Side-chain changes in an antibody Fv against a bacterial nucleotidyl transferase domain

The target was a bacterial polymerase nucleotidyl transferase domain-containing protein.

Target sequence: MQPLFGLRTEELDIIRGILETAGPELERVAVFGSRAQGNYRPNSDLDLVLYGPLDEKSADRLWTLFQESPLPFSVDVKRYSAIVYLPLRQHIDQVAKPLFVHSAEGWVAEHDPDAAGAYHD

Starting Fv, numbered sequentially along each chain: VH: QITLKESGPTLVKPTQTLTLTCTFSGFSLDLQDVNVSWIRQPPGKALEWLASILLLDIKFNNPSLKSRLTVTKDTSKNQVVLTMTNMDPVDTATYYCARGTEEDNYSVYDYVWGQGTLVTVSS VL: DIQMTQSPSSLSTSVGDRVTITCRASQGISNNLAWYQQKPGKAPKLLIYAASNLQSGVASRFSGSGSGTDFTFTISSLQPEDVATYFCQQFSSSPSTFGQGTKLEIK

Predicted structure:
Amino acid sequence: MQPLFGLRTEELDIIRGILETAGPELERVAVFGSRAQGNYRPNSDLDLVLYGPLDEKSADRLWTLFQESPLPFSVDVKRYSAIVYLPLRQHIDQVAKPLFVHSAEGWVAEHDPDAAGAYHD
Amino acid sequence: QITLKESGPTLVKPTQTLTLTCTFSGFSLDLQDVNVSWIRQPPGKALEWLASILLLDIKFNNPSLKSRLTVTKDTSKNQVVLTMTNMDPVDTATYYCARGTEEDNYSVYDYVWGQGTLVTVSS
Amino acid sequence: DIQMTQSPSSLSTSVGDRVTITCRASQGISNNLAWYQQKPGKAPKLLIYAASNLQSGVASRFSGSGSGTDFTFTISSLQPEDVATYFCQQFSSSPSTFGQGTKLEIK
Repeated sequence: MQPLFGLRTEELDIIRGILETAGPELERVAVFGSRAQGNYRPNSDLDLVLYGPLDEKSADRLWTLFQESPLPFSVDVKRYSAIVYLPLRQHIDQVAKPLFVHSAEGWVAEHDPDAAGAYHD
Repeated sequence: QITLKESGPTLVKPTQTLTLTCTFSGFSLDLQDVNVSWIRQPPGKALEWLASILLLDIKFNNPSLKSRLTVTKDTSKNQVVLTMTNMDPVDTATYYCARGTEEDNYSVYDYVWGQGTLVTVSS
Repeated sequence: DIQMTQSPSSLSTSVGDRVTITCRASQGISNNLAWYQQKPGKAPKLLIYAASNLQSGVASRFSGSGSGTDFTFTISSLQPEDVATYFCQQFSSSPSTFGQGTKLEIK
């Protein structure tokens, strides 16, 4: 079983637990950067883009929780709504891959499009 | 306190490749959200944006230059390098590097500029 | 590409006068516009970002306004040290583009 974006099940559980502290303004989370592109190392940063009308305080709180977590790599978070430079936002739209979506059942892991292409056998 | 300095050849022959280096002082390029742009100004003409390199080496090149441009970061040397192929006399200009504002790490406004270097392309 | 049309191309006026320079974008750019001052032989200096925000350390006589396609840069009372060329730049789409500049002189 290949890990999602190079993340172990234990690491995904840590990430989900932190996301559960967010309010309803955080709607979904995607991965970008090297882990989305598949050219990462085990200690590569996890770069997350946060979708929804959450404010900067909420994103800063999540960042702090990630830095205090037992994750063996750094986590960086960017609010999608704060990206005002359109070419950068278009780039994120092209490369970001879904990780979690918030639903009535809680935070649900999303399909990894790269894994779908590689593992449909 | 924060300064940028362009360096490289001041005279280049047509068809040659230009390599310019932007060296940073007063901060480290390890900062994730620091954006760097290359801009040129032909004598007596408007400024022209050439390329930007953003976080995670995300790059945007001016499409009018038909992939003649390569921009790279070398964080170990605190440098950003511009390479421009197939130089022509119309490329004669003062070349600047610039970095984005510290107040909005999502923006690409060209806040701190180098002094510029004049590159003349002539036989 | 987004064309930035700057007006006037040159302006000669007196110390103490109000100076107004405009930029028009060929399509909407929201507030993604900056104003720069460039003196001869020097690199541009950022004055205004996001159409209306005064950059730290810039004199309060400089201001900017507008959104969408029409933008205005104002010097409320011209000083001798303001002799320069002024440019706008849009950051809404790639390639980022500049206005052609307004050369400001004192009579």

All structures and binding effects described here were predicted by computation, and none was measured.

Changing VH Phe60 to Ser made the binder less sticky toward the target in the prediction. The phenylalanine, in CDR-H2, had rested against target Tyr85 and Pro87, whereas the serine design could not be placed reliably. A small polar side chain probably could not replace the broad face that a ring offers to tyrosine and proline. The starting Fv remained the parent sequence, the best design so far and the base for the next change.

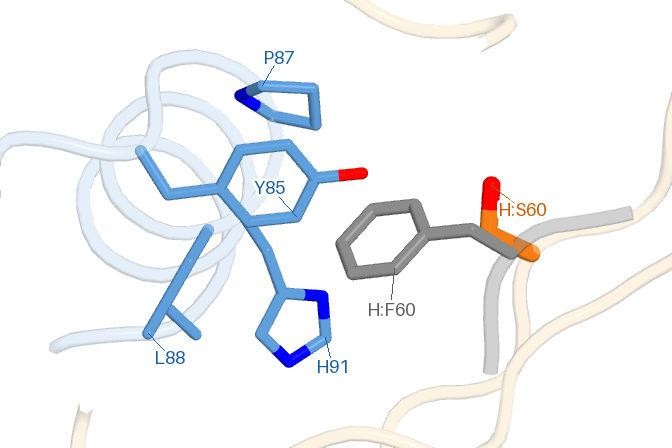
VH Phe60 to Ser, overlaid on the parent pose, with the old side chain gray, the new one orange, and target Tyr85, Pro87, Leu88 and His91 blue. Only one of the repeated predictions is pictured each time, with dashes for its possible hydrogen bonds; the text counts only contacts that most of the models share.

With VH Tyr106 changed to Arg, predicted binding was worse. This CDR-H3 tyrosine had lain against target Lys78 and Ile83, and no dependable pose emerged with arginine. A positive charge may have been unwelcome beside a lysine and a nonpolar isoleucine. The change was dropped.

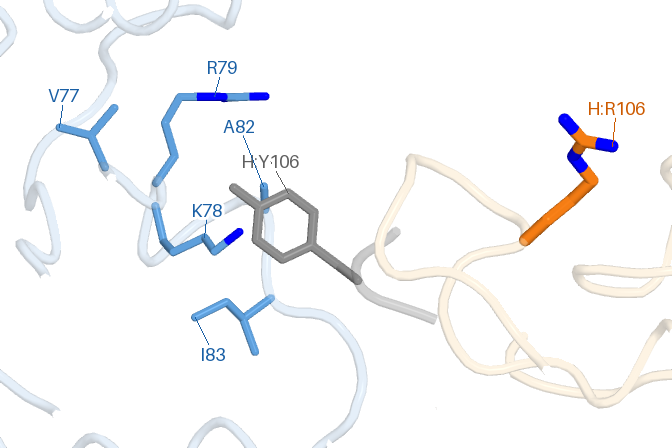
VH Tyr106 to Arg, overlaid on the parent pose, with target Lys78, Arg79, Ala82 and Ile83.

Modelled engagement of the target by the VH Tyr106 to Leu design intensified. Where tyrosine had met target Lys78 and Ile83, leucine met Ala82 and Ile83. A compact aliphatic side chain plausibly fitted this nonpolar patch better than the longer phenol. This design became the parent sequence.

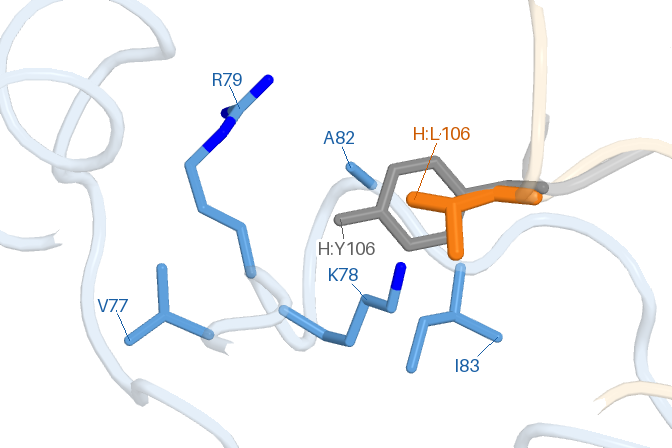
VH Tyr106 to Leu, with target Lys78, Arg79, Ala82 and Ile83.

For VH Leu55 to Trp, the computed verdict was an improved binder. Leucine had reached only target Leu88, while tryptophan kept that contact and extended to Phe32 and Lys78. An indole can cover both an aromatic ring and the hydrocarbon stem of a lysine, which apparently outweighed the loss of contact between VH Leu54 and target Tyr85. VH Trp55 joined Leu106 in the parent sequence.

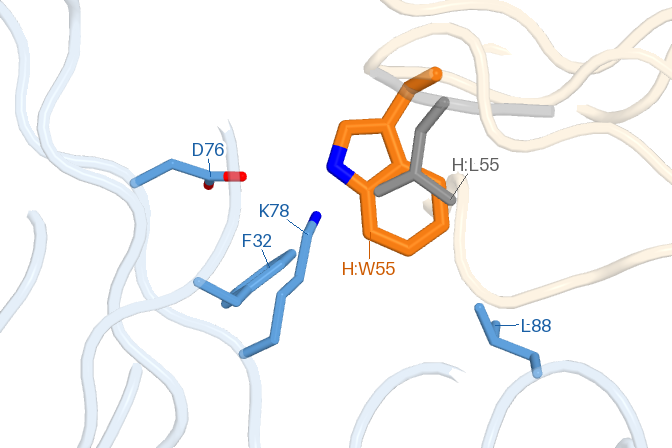
VH Leu55 to Trp, with target Phe32, Asp76, Lys78 and Leu88.

Changing VH Asn105 to Tyr was predicted to leave the binder far less sticky. In the parent sequence, the asparagine formed a hydrogen bond to target Lys78, but the tyrosine design had no trustworthy placement. The bulky ring probably could not put an acceptor where the short amide had held one. Asparagine stayed.

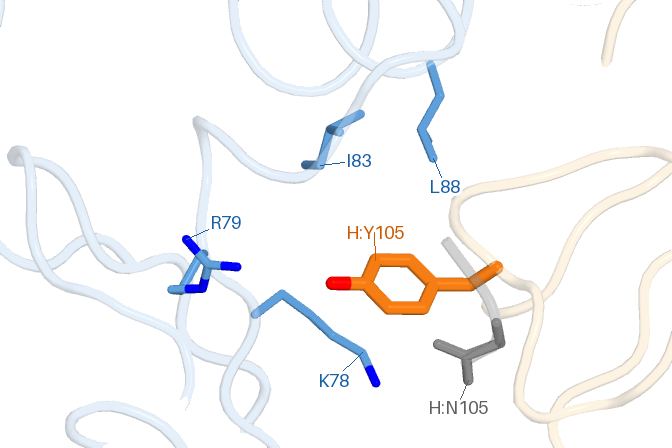
VH Asn105 to Tyr, with target Lys78, Arg79, Ile83 and Leu88.

Under the change of VH Ile58 to Ser, computed binding was far worse. Isoleucine had pressed against target His91, whereas serine only grazed Phe32, Leu88 and His91. Elsewhere, VH Leu54 regained target Tyr85 and VH Trp55 picked up target Ile92, but these gains did not appear to repay the loss of nonpolar bulk. Isoleucine was retained.

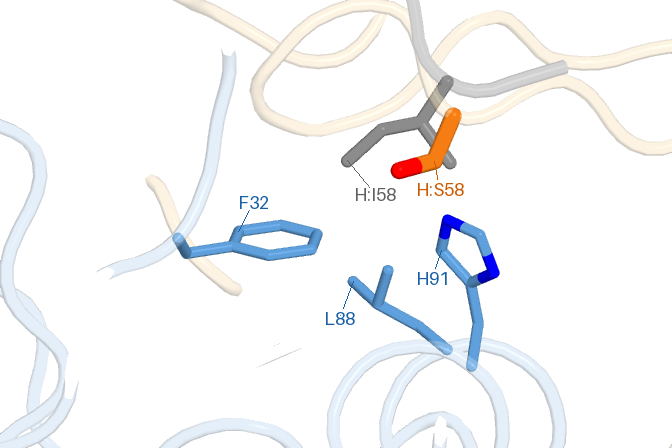
VH Ile58 to Ser, with target Phe32, Leu88 and His91.

Predicted engagement by the VH Leu56 to Ile design waned sharply. Leucine had sat against target Phe32 and Asp47, and its isomer gave no convincing arrangement of the complex. The two residues share size and nonpolar character, so shape was the likely cause: isoleucine branches at the beta carbon, closer to the backbone. The parent sequence was unchanged.

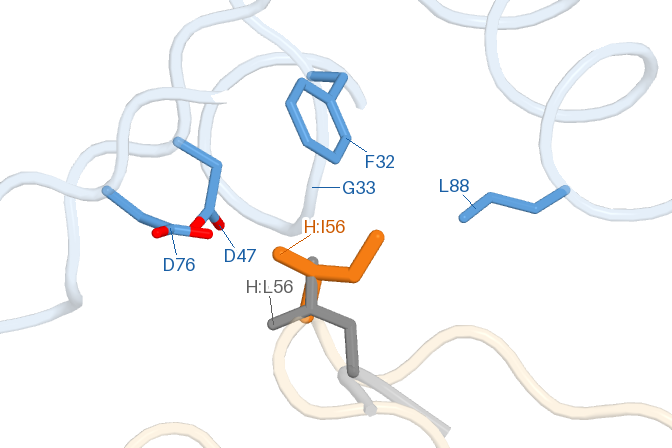
VH Leu56 to Ile, with target Phe32, Gly33, Asp47 and Asp76.

The prediction for VH Phe60 to Met was a severely impaired binder. The ring had contacted target Tyr85 and Pro87, while the methionine design's position on the target was uncertain. Together with the serine result, this suggested that the site needed a flat, rigid surface as well as nonpolar character. Phenylalanine was kept.

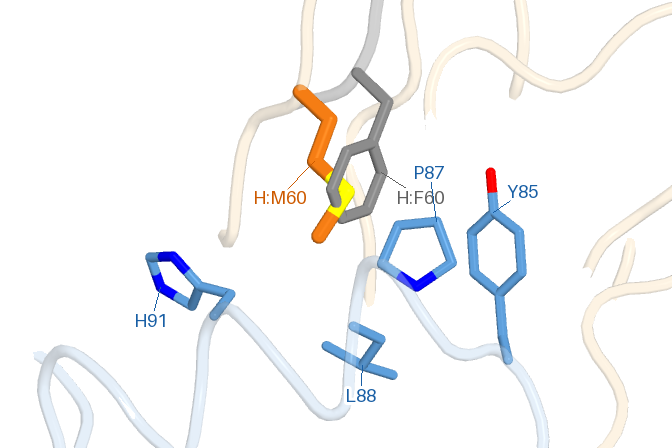
VH Phe60 to Met, with target Tyr85, Pro87, Leu88 and His91.

Changing VH Trp55 to Glu rendered the modelled binder much less sticky. Tryptophan had spanned target Phe32, Lys78 and Leu88, and glutamate yielded no reliable pose. Although a carboxylate could in principle pair with Lys78, the results with leucine, tryptophan and glutamate suggested that broad nonpolar coverage mattered more. The change was discarded.

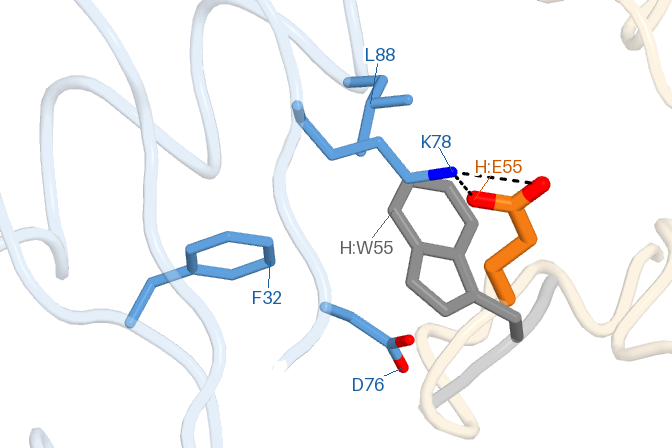
VH Trp55 to Glu, with target Phe32, Asp76, Lys78 and Leu88.

With VH Leu106 changed to Val, binding was expected to be worse. In the current parent sequence, leucine touched target Lys78 as well as Ala82 and Ile83. Valine kept Ile83 and found Leu88 but gave up Lys78 and Ala82, probably because it was too short. Leucine remained, seemingly offering enough reach without the bulk of tyrosine or the charge of arginine.

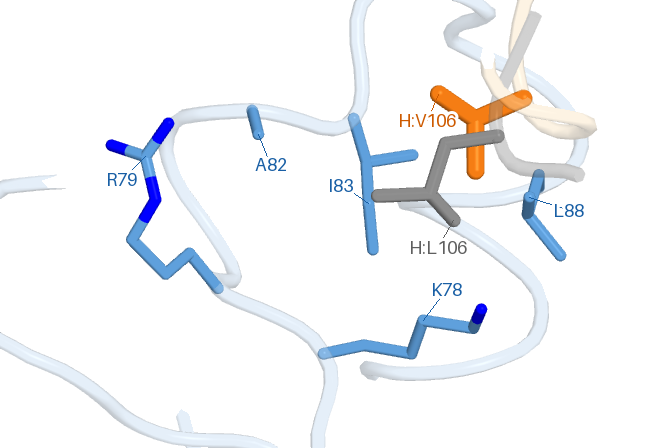
VH Leu106 to Val, with target Lys78, Ala82, Ile83 and Leu88.

Computed engagement by the VH Leu54 to Gln design fell steeply. Leucine had leaned on target Leu88, whereas glutamine lay against Tyr85 and the binder shifted on the target. Target Lys78 also lost its hydrogen bond with VH Asn105 and its packing with VH Leu106. A polar change in CDR-H2 thus appeared to unsettle CDR-H3 as well, and it was not carried forward.

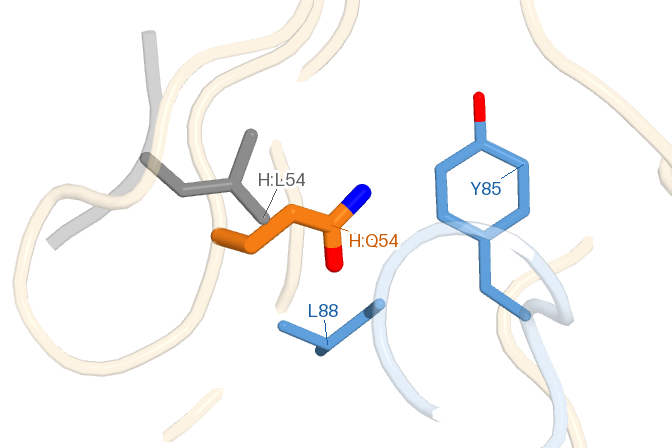
VH Leu54 to Gln, with target Tyr85 and Leu88.

For VH Asn105 to Gly, the predicted verdict was a greatly impaired binder. The hydrogen bond to target Lys78 disappeared, and glycine made no lasting contact. VH Asp33 gained a salt bridge to that lysine but also came near the like charge of target Asp76. Since both a larger and a smaller residue had fared poorly, the length and hydrogen bonding of asparagine probably mattered, and it stayed in the parent sequence.

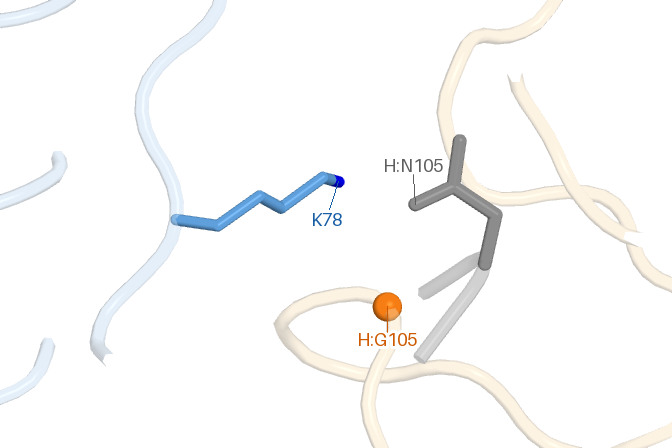
VH Asn105 to Gly, with target Lys78.

Changing VH Leu54 to Ile made the binder far less sticky in the model. Both side chains contacted target Leu88, and VL Phe91 even gained a contact with target Tyr85. The contacts did not explain this result. Leucine was kept.

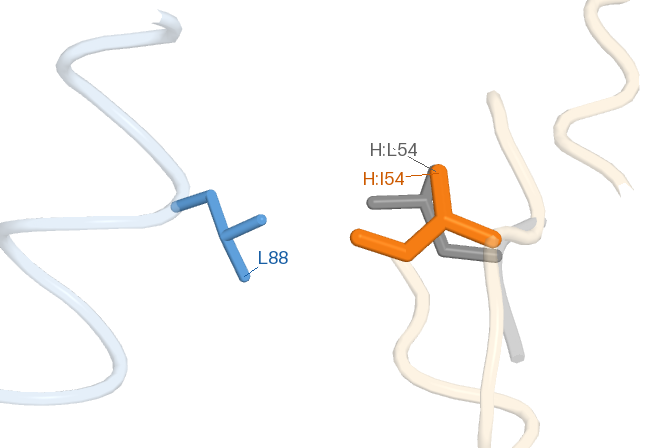
VH Leu54 to Ile, with target Leu88.

Under the change of VL Ser92 to Tyr, predicted binding was far better. This CDR-L3 serine had formed a backbone-to-backbone hydrogen bond with target Leu86. Tyrosine preserved the bond and laid its ring against the same leucine, while VL Asn32 gained a contact with target Val84. The benefit plausibly came from adding packing around an existing backbone anchor. VL Tyr92 entered the parent sequence.

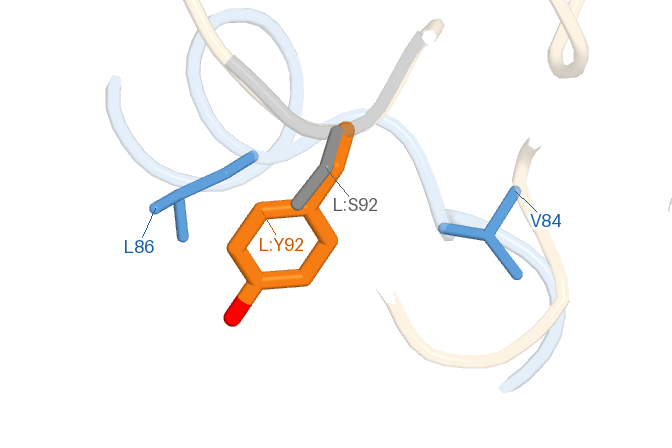
VL Ser92 to Tyr, with target Val84 and Leu86.

Modelled engagement by the VH Phe60 to Tyr design waned greatly. Phenylalanine had nestled against target Tyr85 and Pro87, but no credible pose was found with tyrosine. The added hydroxyl may have crowded the site or been buried without a partner, so an aromatic ring alone did not seem sufficient. The change was set aside.

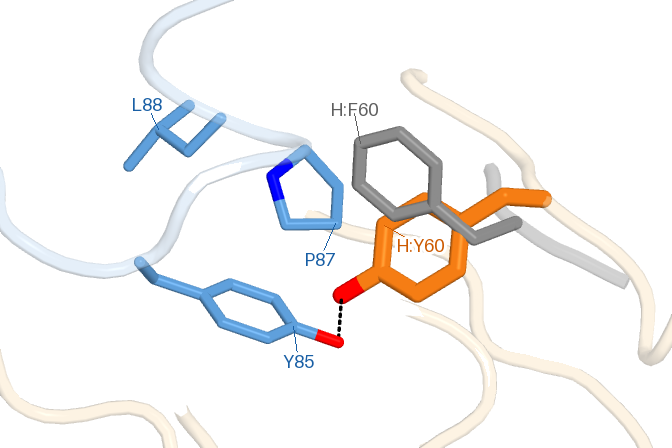
VH Phe60 to Tyr, with target Tyr85, Pro87 and Leu88.

The best design overall combined VH Leu55 to Trp, VH Tyr106 to Leu and VL Ser92 to Tyr. Its predicted binding was far better than that of the starting Fv, and its interface was modelled with moderate confidence.

Final sequence: VH: QITLKESGPTLVKPTQTLTLTCTFSGFSLDLQDVNVSWIRQPPGKALEWLASILWLDIKFNNPSLKSRLTVTKDTSKNQVVLTMTNMDPVDTATYYCARGTEEDNLSVYDYVWGQGTLVTVSS VL: DIQMTQSPSSLSTSVGDRVTITCRASQGISNNLAWYQQKPGKAPKLLIYAASNLQSGVASRFSGSGSGTDFTFTISSLQPEDVATYFCQQFYSSPSTFGQGTKLEIK

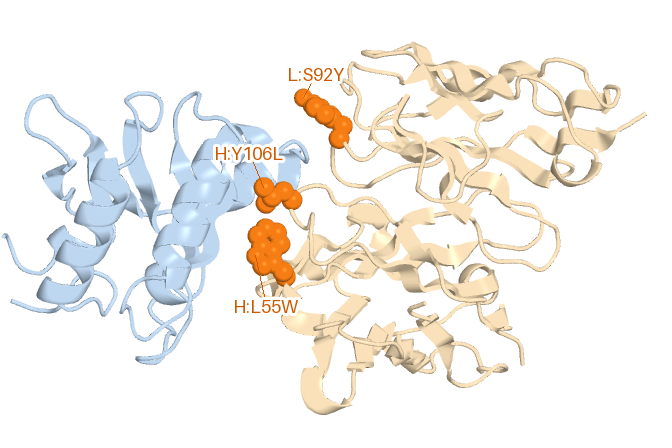
The final complex, with the target pale blue, the binder pale orange, and VH Trp55, VH Leu106 and VL Tyr92 as orange spheres.

Against this target, the predictions favored a largely nonpolar surface of closely matched shape. In CDR-H2, that meant a broad aromatic at VH 55 over target Phe32, Lys78 and Leu88, leucine at VH 54 against Leu88, and leucine at VH 56 against Phe32 and Asp47. It also meant the nonpolar bulk of VH Ile58 beside target Leu88 and His91, and the plain ring of VH Phe60 on target Tyr85 and Pro87.

In CDR-H3, they favored the short amide of VH Asn105 for bonding to target Lys78, and the aliphatic reach of VH Leu106 across target Lys78, Ala82 and Ile83. At VL 92, they favored a tyrosine that added packing to the backbone bond with target Leu86. VH Val108, VL Asn32 and VL Ser94 met target Tyr85, Val84 and Pro87, respectively, but their preferences went untested.

The predictions argued against small or polar replacements at the VH packing positions, glutamate at VH 55, arginine at VH 106, and loss of the VH 105 amide. Even conservative changes called for caution, since isoleucine at VH 54 or 56, valine at VH 106, and methionine or tyrosine at VH 60 all weakened predicted binding.